Reading a nanobody interface with a DinB-like protein

Our starting design is a nanobody lying across the helices of a DinB-like domain-containing protein from Enemella evansiae.

Target sequence: MYACSECGFGHRLDEAADVPARLRADTAALADLVRAAGVAVTTRPAAETWSPLEYACHVRDVLLTKREQVIEALLAGDEDDPPEARTMHRDERVLLEGYAESDPVTVDRQLRDAAELLASVLERVPPTAWDARLRYGWPTEAVRDLRWLAVHTWHEVRHHMRDVAAQLER

Starting nanobody: QVQLVESGGGLVQPRGSLRLSCAASGFTLSDYLVSWYRQAPGKEREMVSTIGVLGKVKNYSDSVKGRFTISRDNAKNTVYLHMNSLKPEDTAVYYCNAFNDYDDPWGQGTQVTVSS

Co-folded model of the target and the binder:
Amino acid sequence: MYACSECGFGHRLDEAADVPARLRADTAALADLVRAAGVAVTTRPAAETWSPLEYACHVRDVLLTKREQVIEALLAGDEDDPPEARTMHRDERVLLEGYAESDPVTVDRQLRDAAELLASVLERVPPTAWDARLRYGWPTEAVRDLRWLAVHTWHEVRHHMRDVAAQLER
Amino acid sequence: QVQLVESGGGLVQPRGSLRLSCAASGFTLSDYLVSWYRQAPGKEREMVSTIGVLGKVKNYSDSVKGRFTISRDNAKNTVYLHMNSLKPEDTAVYYCNAFNDYDDPWGQGTQVTVSS
């Protein structure tokens, strides 16, 4: 089990085969939670805490970024020097892509489609290719394989489901 | 040690009801987001329902909306899934998962079988 240093979350890598179905289902649940915010969907509860809409945009872009990282790892194959995972620029994207001004209906569709796009790639990974690797900088720099990347992506979705649910219960 | 224990599964006739329980031992469930998942033979584990930390926010997959109700009783350290109008396609092992900043324990599952 690999522990997440930011939140202590352990990654159970034998669950990687379940991730495509989990991404589809849990991302849909996240989208439903975001929609449940209603008029508060654009409201930050504090200056340093994202709104439900901003969380939805963030998860969409995590899914899209992870999709490209999976593809890069597959293309590199069994290289001795695996490729470096491109950062998603988490905080810069918020302003650059105008998360706060996004249309919630459009983001709901984009979020669900992003999950499908990643899930479809993961479902096509041959059993022998799950050992494909890349150099990933979080939580600490290490070489990670596709099993880790898949489980970590599901962790990100669950983490932000909890964030949104906590805001709605305020 | 940290454990979730599911109970309340069994054999039920179509349109019947069951209440599943997910009880935490070794930790306090009150700061965890809790979800029920299910896995039918030969299929991937899928999310069924989620409940927020305070029990005020609830989500359901489309396949169970209107039939299942999730609830939590933090004093009893337990989350419930009340399943009504059961169908043969609800046959599965049901697992609970709890999630917070520190861990995401799973239960061992409880079998629900809806006979034809």
């Amino acid at each position: 089990m690999y522990a997440c240093s930011e939140c202590g979350f352990g990654h159970r890598l034998d669950e990687a085969a379940d991730v495509p179905a989990r991404l589809r289902a849990d991302t849909a649940a996240l989208a439903d939670l975001v929609r449940a915010a209603g008029v508060a969907v654009t409201t930050r509860p504090a200056a340093e805490t994202w709104s439900p809409l901003e969380y939805a945009c963030h998860v969409r872009d995590v899914l899209l970024t992870k999709r490209e990282q999976v593809i890069e790892a597959l293309l590199a194959g069994d290289e001795d020097d695996p490729p470096e995972a491109r950062t998603m620029h988490r905080d810069e994207r918020v302003l650059l892509e105008g998360y706060a001004e996004s249309d919630p209906v459009t983001v709901d569709r984009q979020l669900r489609d992003a999950a499908e796009l990643l899930a479809s790639v993961l479902e096509r990974v041959p059993p022998t290719a799950w050992d494909a690797r890349l150099r990933y900088g979080w939580p600490t720099e290490a070489v990670r394989d596709l099993r880790w990347l898949a489980v970590h992506t599901w962790h990100e979705v669950r983490h932000h489901m909890r964030d949104v649910a906590a805001q709605l219960e305020r | 040690q940290v454990q979730l224990v599911e109970s309340g599964g069994g054999l039920v006739q179509p349109r019947g009801s069951l209440r599943l329980s997910c009880a935490a031992s070794g930790f306090t469930l009150s700061d965890y987001l809790v979800s029920w998942y299910r896995q039918a033979p030969g299929k991937e584990r899928e999310m069924v329902s989620t409940i927020g930390v305070l029990g005020k926010v609830k989500n359901y997959s489309d396949s169970v909306k209107g039939r299942f109700t999730i609830s939590r009783d933090n004093a009893k350290n337990t989350v419930y899934l009340h399943m009504n109008s059961l169908k043969p396609e609800d046959t599965a092992v049901y697992y609970c998962n709890a999630f917070n900043d520190y861990d995401d324990p799973w239960g061992q599952g409880t079998q629900v079988t809806v006979s034809s």

All structures and binding effects here are computed, not measured, and may be mistaken. Numbering runs sequentially along each chain, without an antibody scheme.

The binder's CDR2 loop wraps around target Glu169, while CDR3 reaches target Phe9, Arg158 and Arg162. Framework residues join in, with binder Tyr37 hydrogen-bonding to target Asp26 and Arg158. Each mutant is compared with the parent sequence, the best design so far.

Binder Ser35 hydrogen-bonds to target Arg158, and binder Leu54 rests against target Glu169. Would the nanobody bind better or worse after S35R and L54I?

Prediction: Much worse, apparently. No reliable pose emerges. An arginine facing target Arg158 could bring crowding and repulsion, though L54I may share the blame.

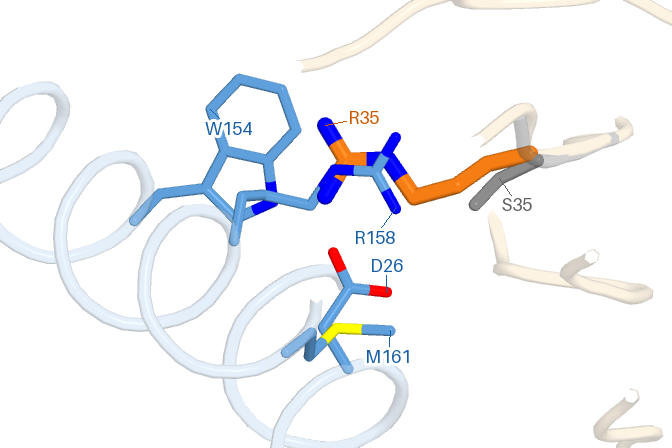
S35R overlaid on the parent pose near target Asp26, Trp154, Arg158 and Met161, with the old side chain gray, the new one orange and target residues blue. Each close-up shows one of several predicted models, with close polar atoms joined by dashes; the description keeps to bonds found in a majority of the models.

Binder Leu54 also makes a backbone hydrogen bond to target Glu169, and binder Tyr102 pairs its backbone with target Cys7. What would you expect from L54F with Y102A?

Prediction: Expect far weaker binding. The binder cannot be placed with confidence. Both hydrogen bonds use backbone atoms that survive the mutations, so they do not explain the result.

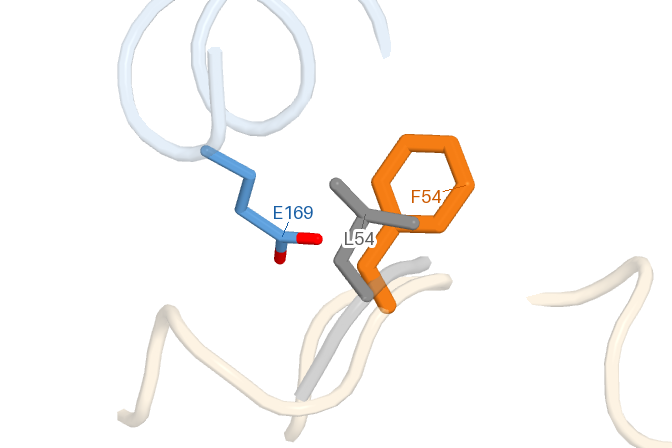
L54F beside target Glu169.

Binder Phe99 packs among target Phe9, His155, Arg158, His159 and Arg162. Would F99W make a stronger or a weaker candidate?

Prediction: Stronger, it seems. Trp99 lies against target Arg158 and Met161, where its broader ring plausibly suits the long side chains. Binder Glu44 gains a salt bridge to target Arg24, although binder Ser35 loses its hydrogen bond and binder Leu33 and Tyr37 give up some packing. F99W joins the parent sequence.

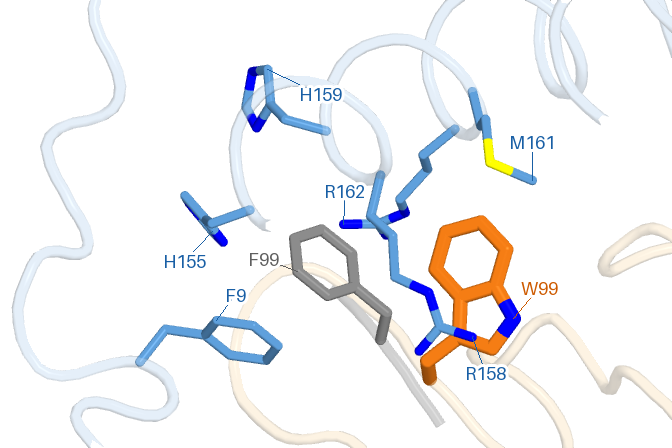
F99W among target Phe9, His155, Arg158, His159, Met161 and Arg162.

Binder Leu33 leans on target Arg162, and the backbone of binder Val53 bonds to target Glu169. Which way do L33I and V53Q shift affinity?

Prediction: Downward; affinity likely drops sharply. Yet Ile33 and Gln53 keep those interactions, and binder Trp99 even adds packing on target Arg162. The contacts leave this loss unexplained.

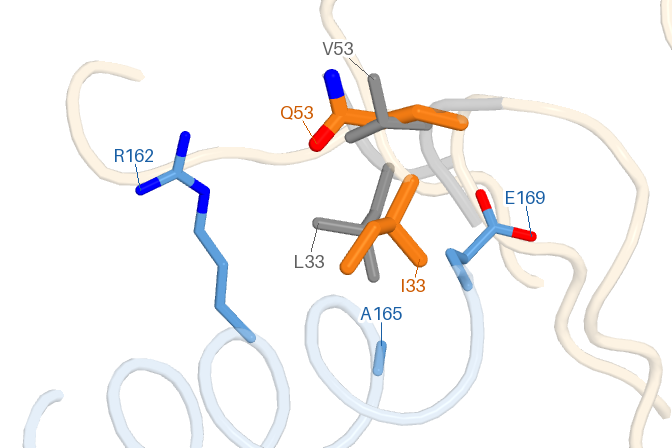
L33I and V53Q near target Arg162, Ala165 and Glu169.

Binder Gly52 grazes target Glu169, while binder Val57 packs on target Leu168 and Glu169 and bonds to the latter through its backbone. Is binding better or worse after G52N and V57T?

Prediction: Much worse, apparently, with no dependable pose. Asparagine may crowd the loop, or threonine's hydroxyl may suit target Leu168 less well than valine's methyl.

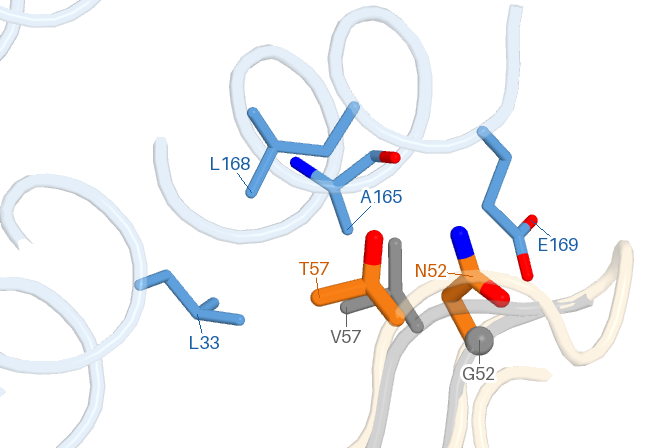
V57T and G52N overlaid on the parent pose near target Leu33, Ala165, Leu168 and Glu169.

Binder Lys56 packs and backbone-bonds with target Glu169, which binder Gly52 only brushes. Binder Asn59 lightly touches target Ala29, Asp32 and Leu33. What would you expect from G52N, K56E and N59P?

Prediction: Expect far weaker binding, likely. The model finds no convincing placement. Glu56 would put negative charge beside target Glu169, and proline could distort the strand, but no mutation is tested alone.

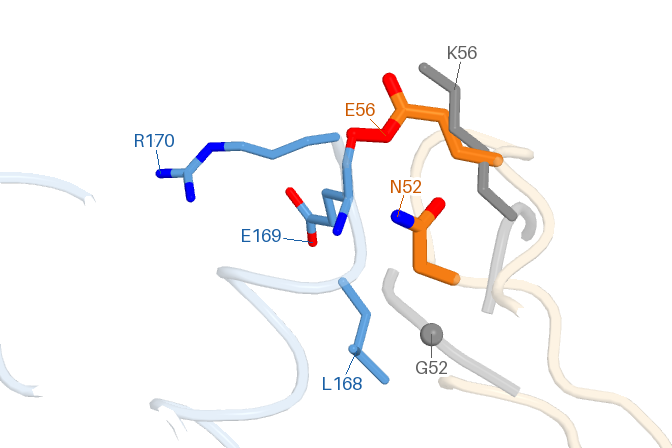
K56E and G52N near target Leu168, Glu169 and Arg170.

Binder Asp101 hydrogen-bonds to target His159 and forms a salt bridge with target Arg162; binder Tyr102 skims target Phe9. Do D101S and Y102F make a stronger or a weaker candidate?

Prediction: Far weaker, it seems. The pose becomes uncertain. Serine gives up the charge pair and phenylalanine a hydroxyl, but we cannot tell which loss, if either, matters.

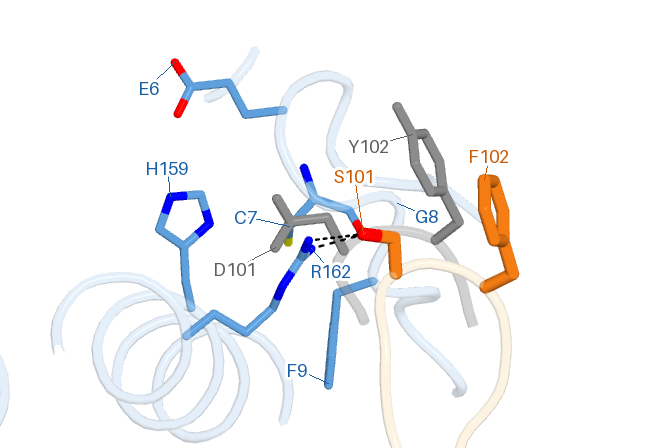
D101S and Y102F near target Cys7, Gly8, Phe9, His159 and Arg162.

Binder Leu54 sits against target Glu169, and binder Asn59 makes only glancing contact with target Ala29, Asp32 and Leu33. In which direction do L54K and N59W move affinity?

Prediction: Upward; affinity likely rises. Lys54 keeps the packing and backbone bond, and its charge may complement target Glu169, though no salt bridge appears. Trp59 covers target Ala29 and Asp32 and hydrogen-bonds to the aspartate, while binder Met47 gains packing on target Asp26. Either mutation could be responsible, and both enter the parent sequence.

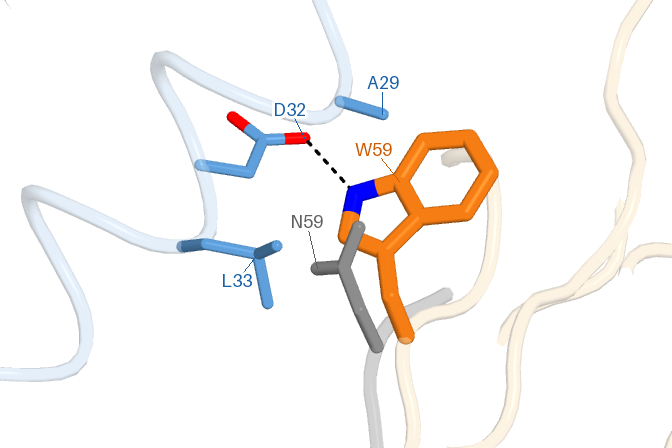
N59W beside target Ala29, Asp32 and Leu33.

Binder Val57 holds target Leu168 and Glu169, binder Trp59 covers target Ala29 and Asp32, and binder Asn100 brushes target Phe9 and Arg162. Would binding be better or worse after V57W, W59N and N100D?

Prediction: Much worse, apparently. No trustworthy complex forms. Tryptophan may be too large for valine's place, although the other mutations cloud that reading.

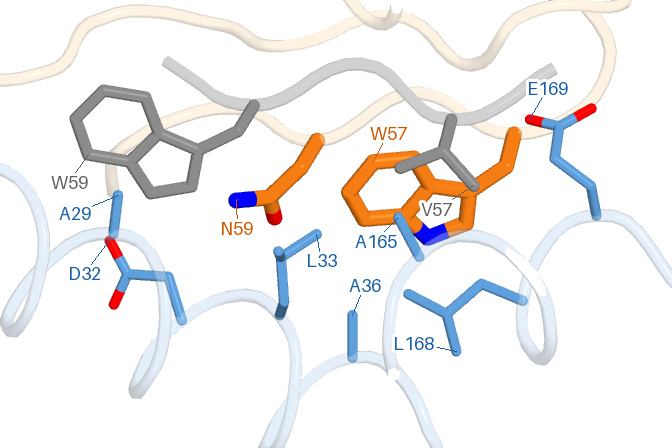
V57W and W59N near target Ala29, Asp32, Leu33, Leu168 and Glu169.

Binder Leu33 packs on target Arg162. Binder Asp101 forms a salt bridge with that arginine, touches target Cys7 and pairs backbones with target Phe9. What would you expect from L33A with D101P?

Prediction: Expect much weaker binding, with the placement unresolved. Alanine offers less packing surface, and proline restricts the backbone and removes its amide hydrogen; either might unsettle the fit.

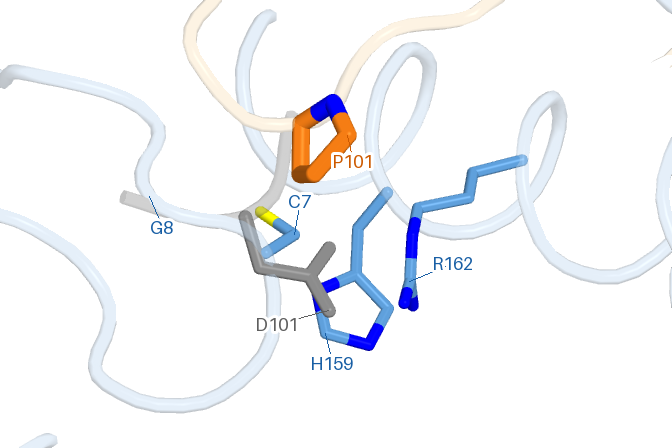
D101P near target Cys7, Gly8, His159 and Arg162.

Binder Gly55 makes a backbone hydrogen bond to target Glu169. Is G55L a stronger or a weaker candidate?

Prediction: Far weaker, it seems, and without a credible pose. This mutation stands alone, so the cause is clearer. Glycine probably permits a tight turn around the glutamate that leucine would strain or obstruct.

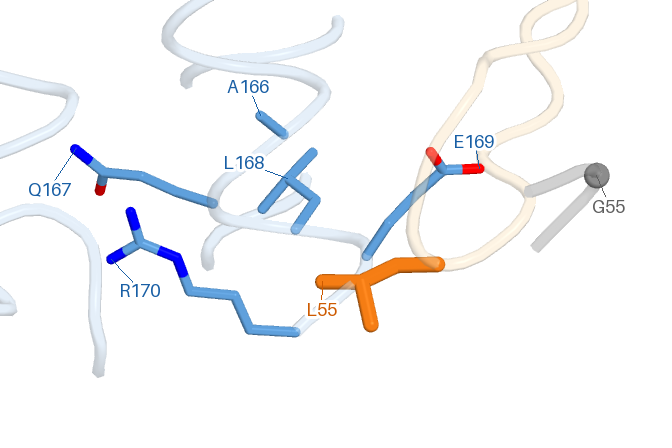
G55L overlaid on the parent pose near target Ala166 through Arg170.

Binder Trp59 packs on target Ala29 and Asp32, bonding to the latter. Binder Asp101 engages target Cys7, Phe9 and Arg162, and binder Tyr102 also rests on that cysteine. Which way do W59N, D101N and Y102P shift affinity?

Prediction: Upward; affinity likely rises a great deal. The pose shifts. Asn59 packs on target Asp32 and Leu33 and bonds to the aspartate's backbone. Asn101 and Pro102 barely reach the target, and the salt bridge to Arg162 disappears. Binder Leu33 moves from target Arg162 onto Met161 and Ala165, a more hydrophobic resting place.

The gain may come from this reseating, perhaps helped by proline shaping CDR3, but no single mutation earns the credit. Evidently neither Trp59 nor that salt bridge is indispensable in the model. All three mutations pass into the parent sequence.

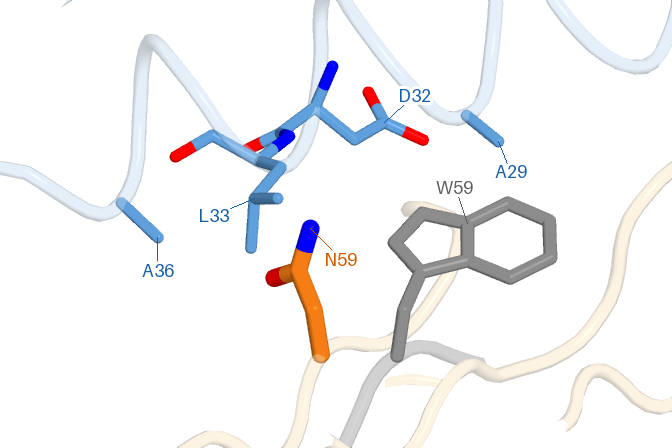
W59N near target Ala29, Asp32, Leu33 and Ala36.

Binder Val57 still packs on target Leu168 and Glu169. Binder Trp99 now spans target Asp26, Ala29, Arg158 and Met161, while binder Asn100 touches target Cys7 and bonds to the backbones of target Phe9 and Arg158. Is binding better or worse after V57W, W99F and N100D?

Prediction: Much worse, apparently. No clear pose survives. Phenylalanine shrinks a central contact, and aspartate lacks asparagine's side-chain hydrogen-bond donor. V57W and N100D have now appeared together in two heavy losses, so we cannot separate them.

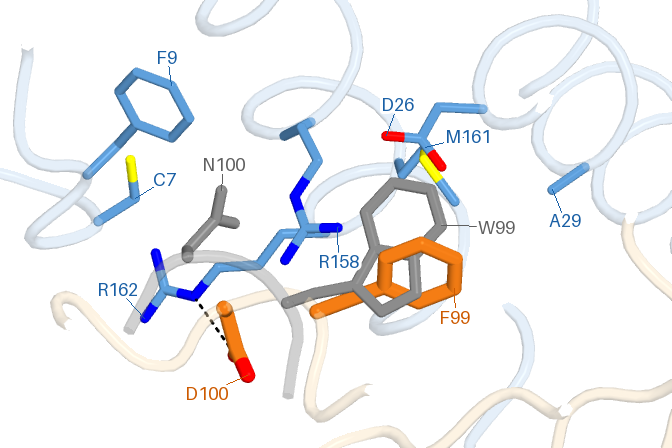
N100D and W99F near target Cys7, Phe9, Asp26, Ala29, Arg158 and Met161.

Binder Pro102 only skims target Met1, Gly8, Gly10 and Arg12. What would you expect from P102R?

Prediction: Expect far weaker binding, probably. Arg102 makes similarly faint contact, with target Gly8, Phe9 and Gly10. Binder Leu33 slips from target Met161 and Ala165 back to Arg162, and binder Met47 leaves target Asp32. A new salt bridge from binder Asp31 to target Arg162 does not compensate. Proline thus seems to matter through loop shape more than direct contact.

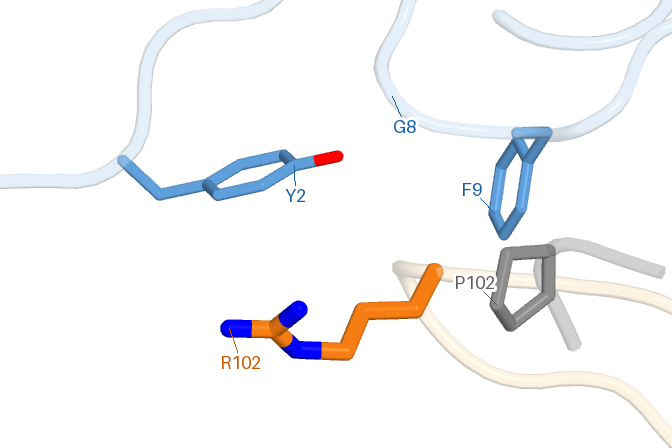
P102R near target Tyr2, Gly8 and Phe9, with the parent overlaid on the new pose.

Binder Gly52 grazes target Glu169, and binder Lys54 and Lys56 pack against it and bond to it through their backbones. Do G52S, K54G and K56S make a stronger or a weaker candidate?

Prediction: Far weaker, it seems. The binder has no well-defined placement. Removing both lysines strips packing and positive charge from around the glutamate, though serine at position 52 could also interfere.

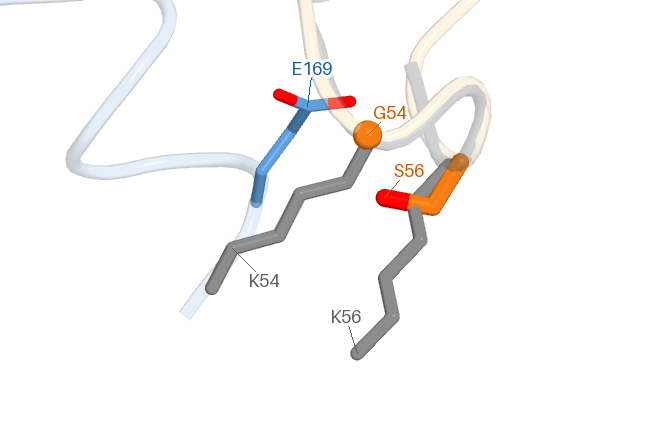
K54G and K56S overlaid on the parent pose beside target Glu169.

The best design overall carries L54K, F99W, D101N and Y102P, with position 59 back at asparagine. Its interface is modelled confidently, and its predicted binding is far better than that of the start.

Final nanobody: QVQLVESGGGLVQPRGSLRLSCAASGFTLSDYLVSWYRQAPGKEREMVSTIGVKGKVKNYSDSVKGRFTISRDNAKNTVYLHMNSLKPEDTAVYYCNAWNNPDDPWGQGTQVTVSS

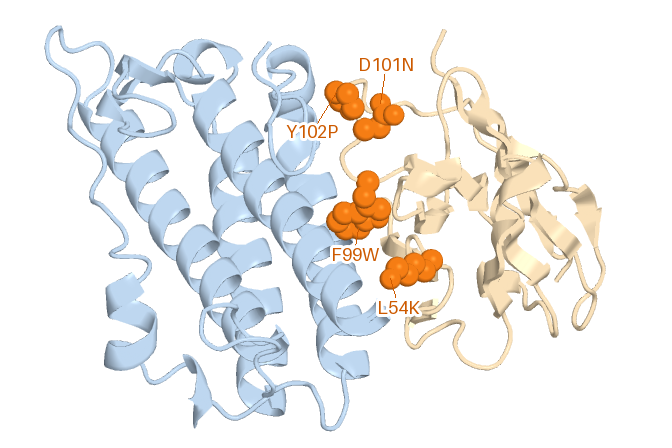
The final complex, with the target pale blue, the binder pale orange and side chains that differ from the start as orange spheres.

So what does this target want? The predictions favor a CDR2 whose backbone, from positions 53 to 57, cradles target Glu169. Keep binder Gly55 and, on less direct evidence, Gly52, long positive side chains at 54 and 56, and compact Val57 against target Leu168.

At the center they favor a broad aromatic, binder Trp99, over target Arg158 and Met161, with binder Leu33 on target Met161 and Ala165. Binder Tyr37 and Asn97 supply hydrogen bonds to target Arg158, and binder Asn100 ties CDR3 to target Phe9. Beside it they favor rigid Pro102, accompanied by neutral Asn101. At the edges, binder Glu44 and Asp62 pair with target Arg24 and Arg35.

The predictions argue against leucine at binder position 55 and arginine at 102. More tentatively, since these came with other mutations, they discourage arginine facing target Arg158, an acid beside target Glu169, and bulk at binder position 57.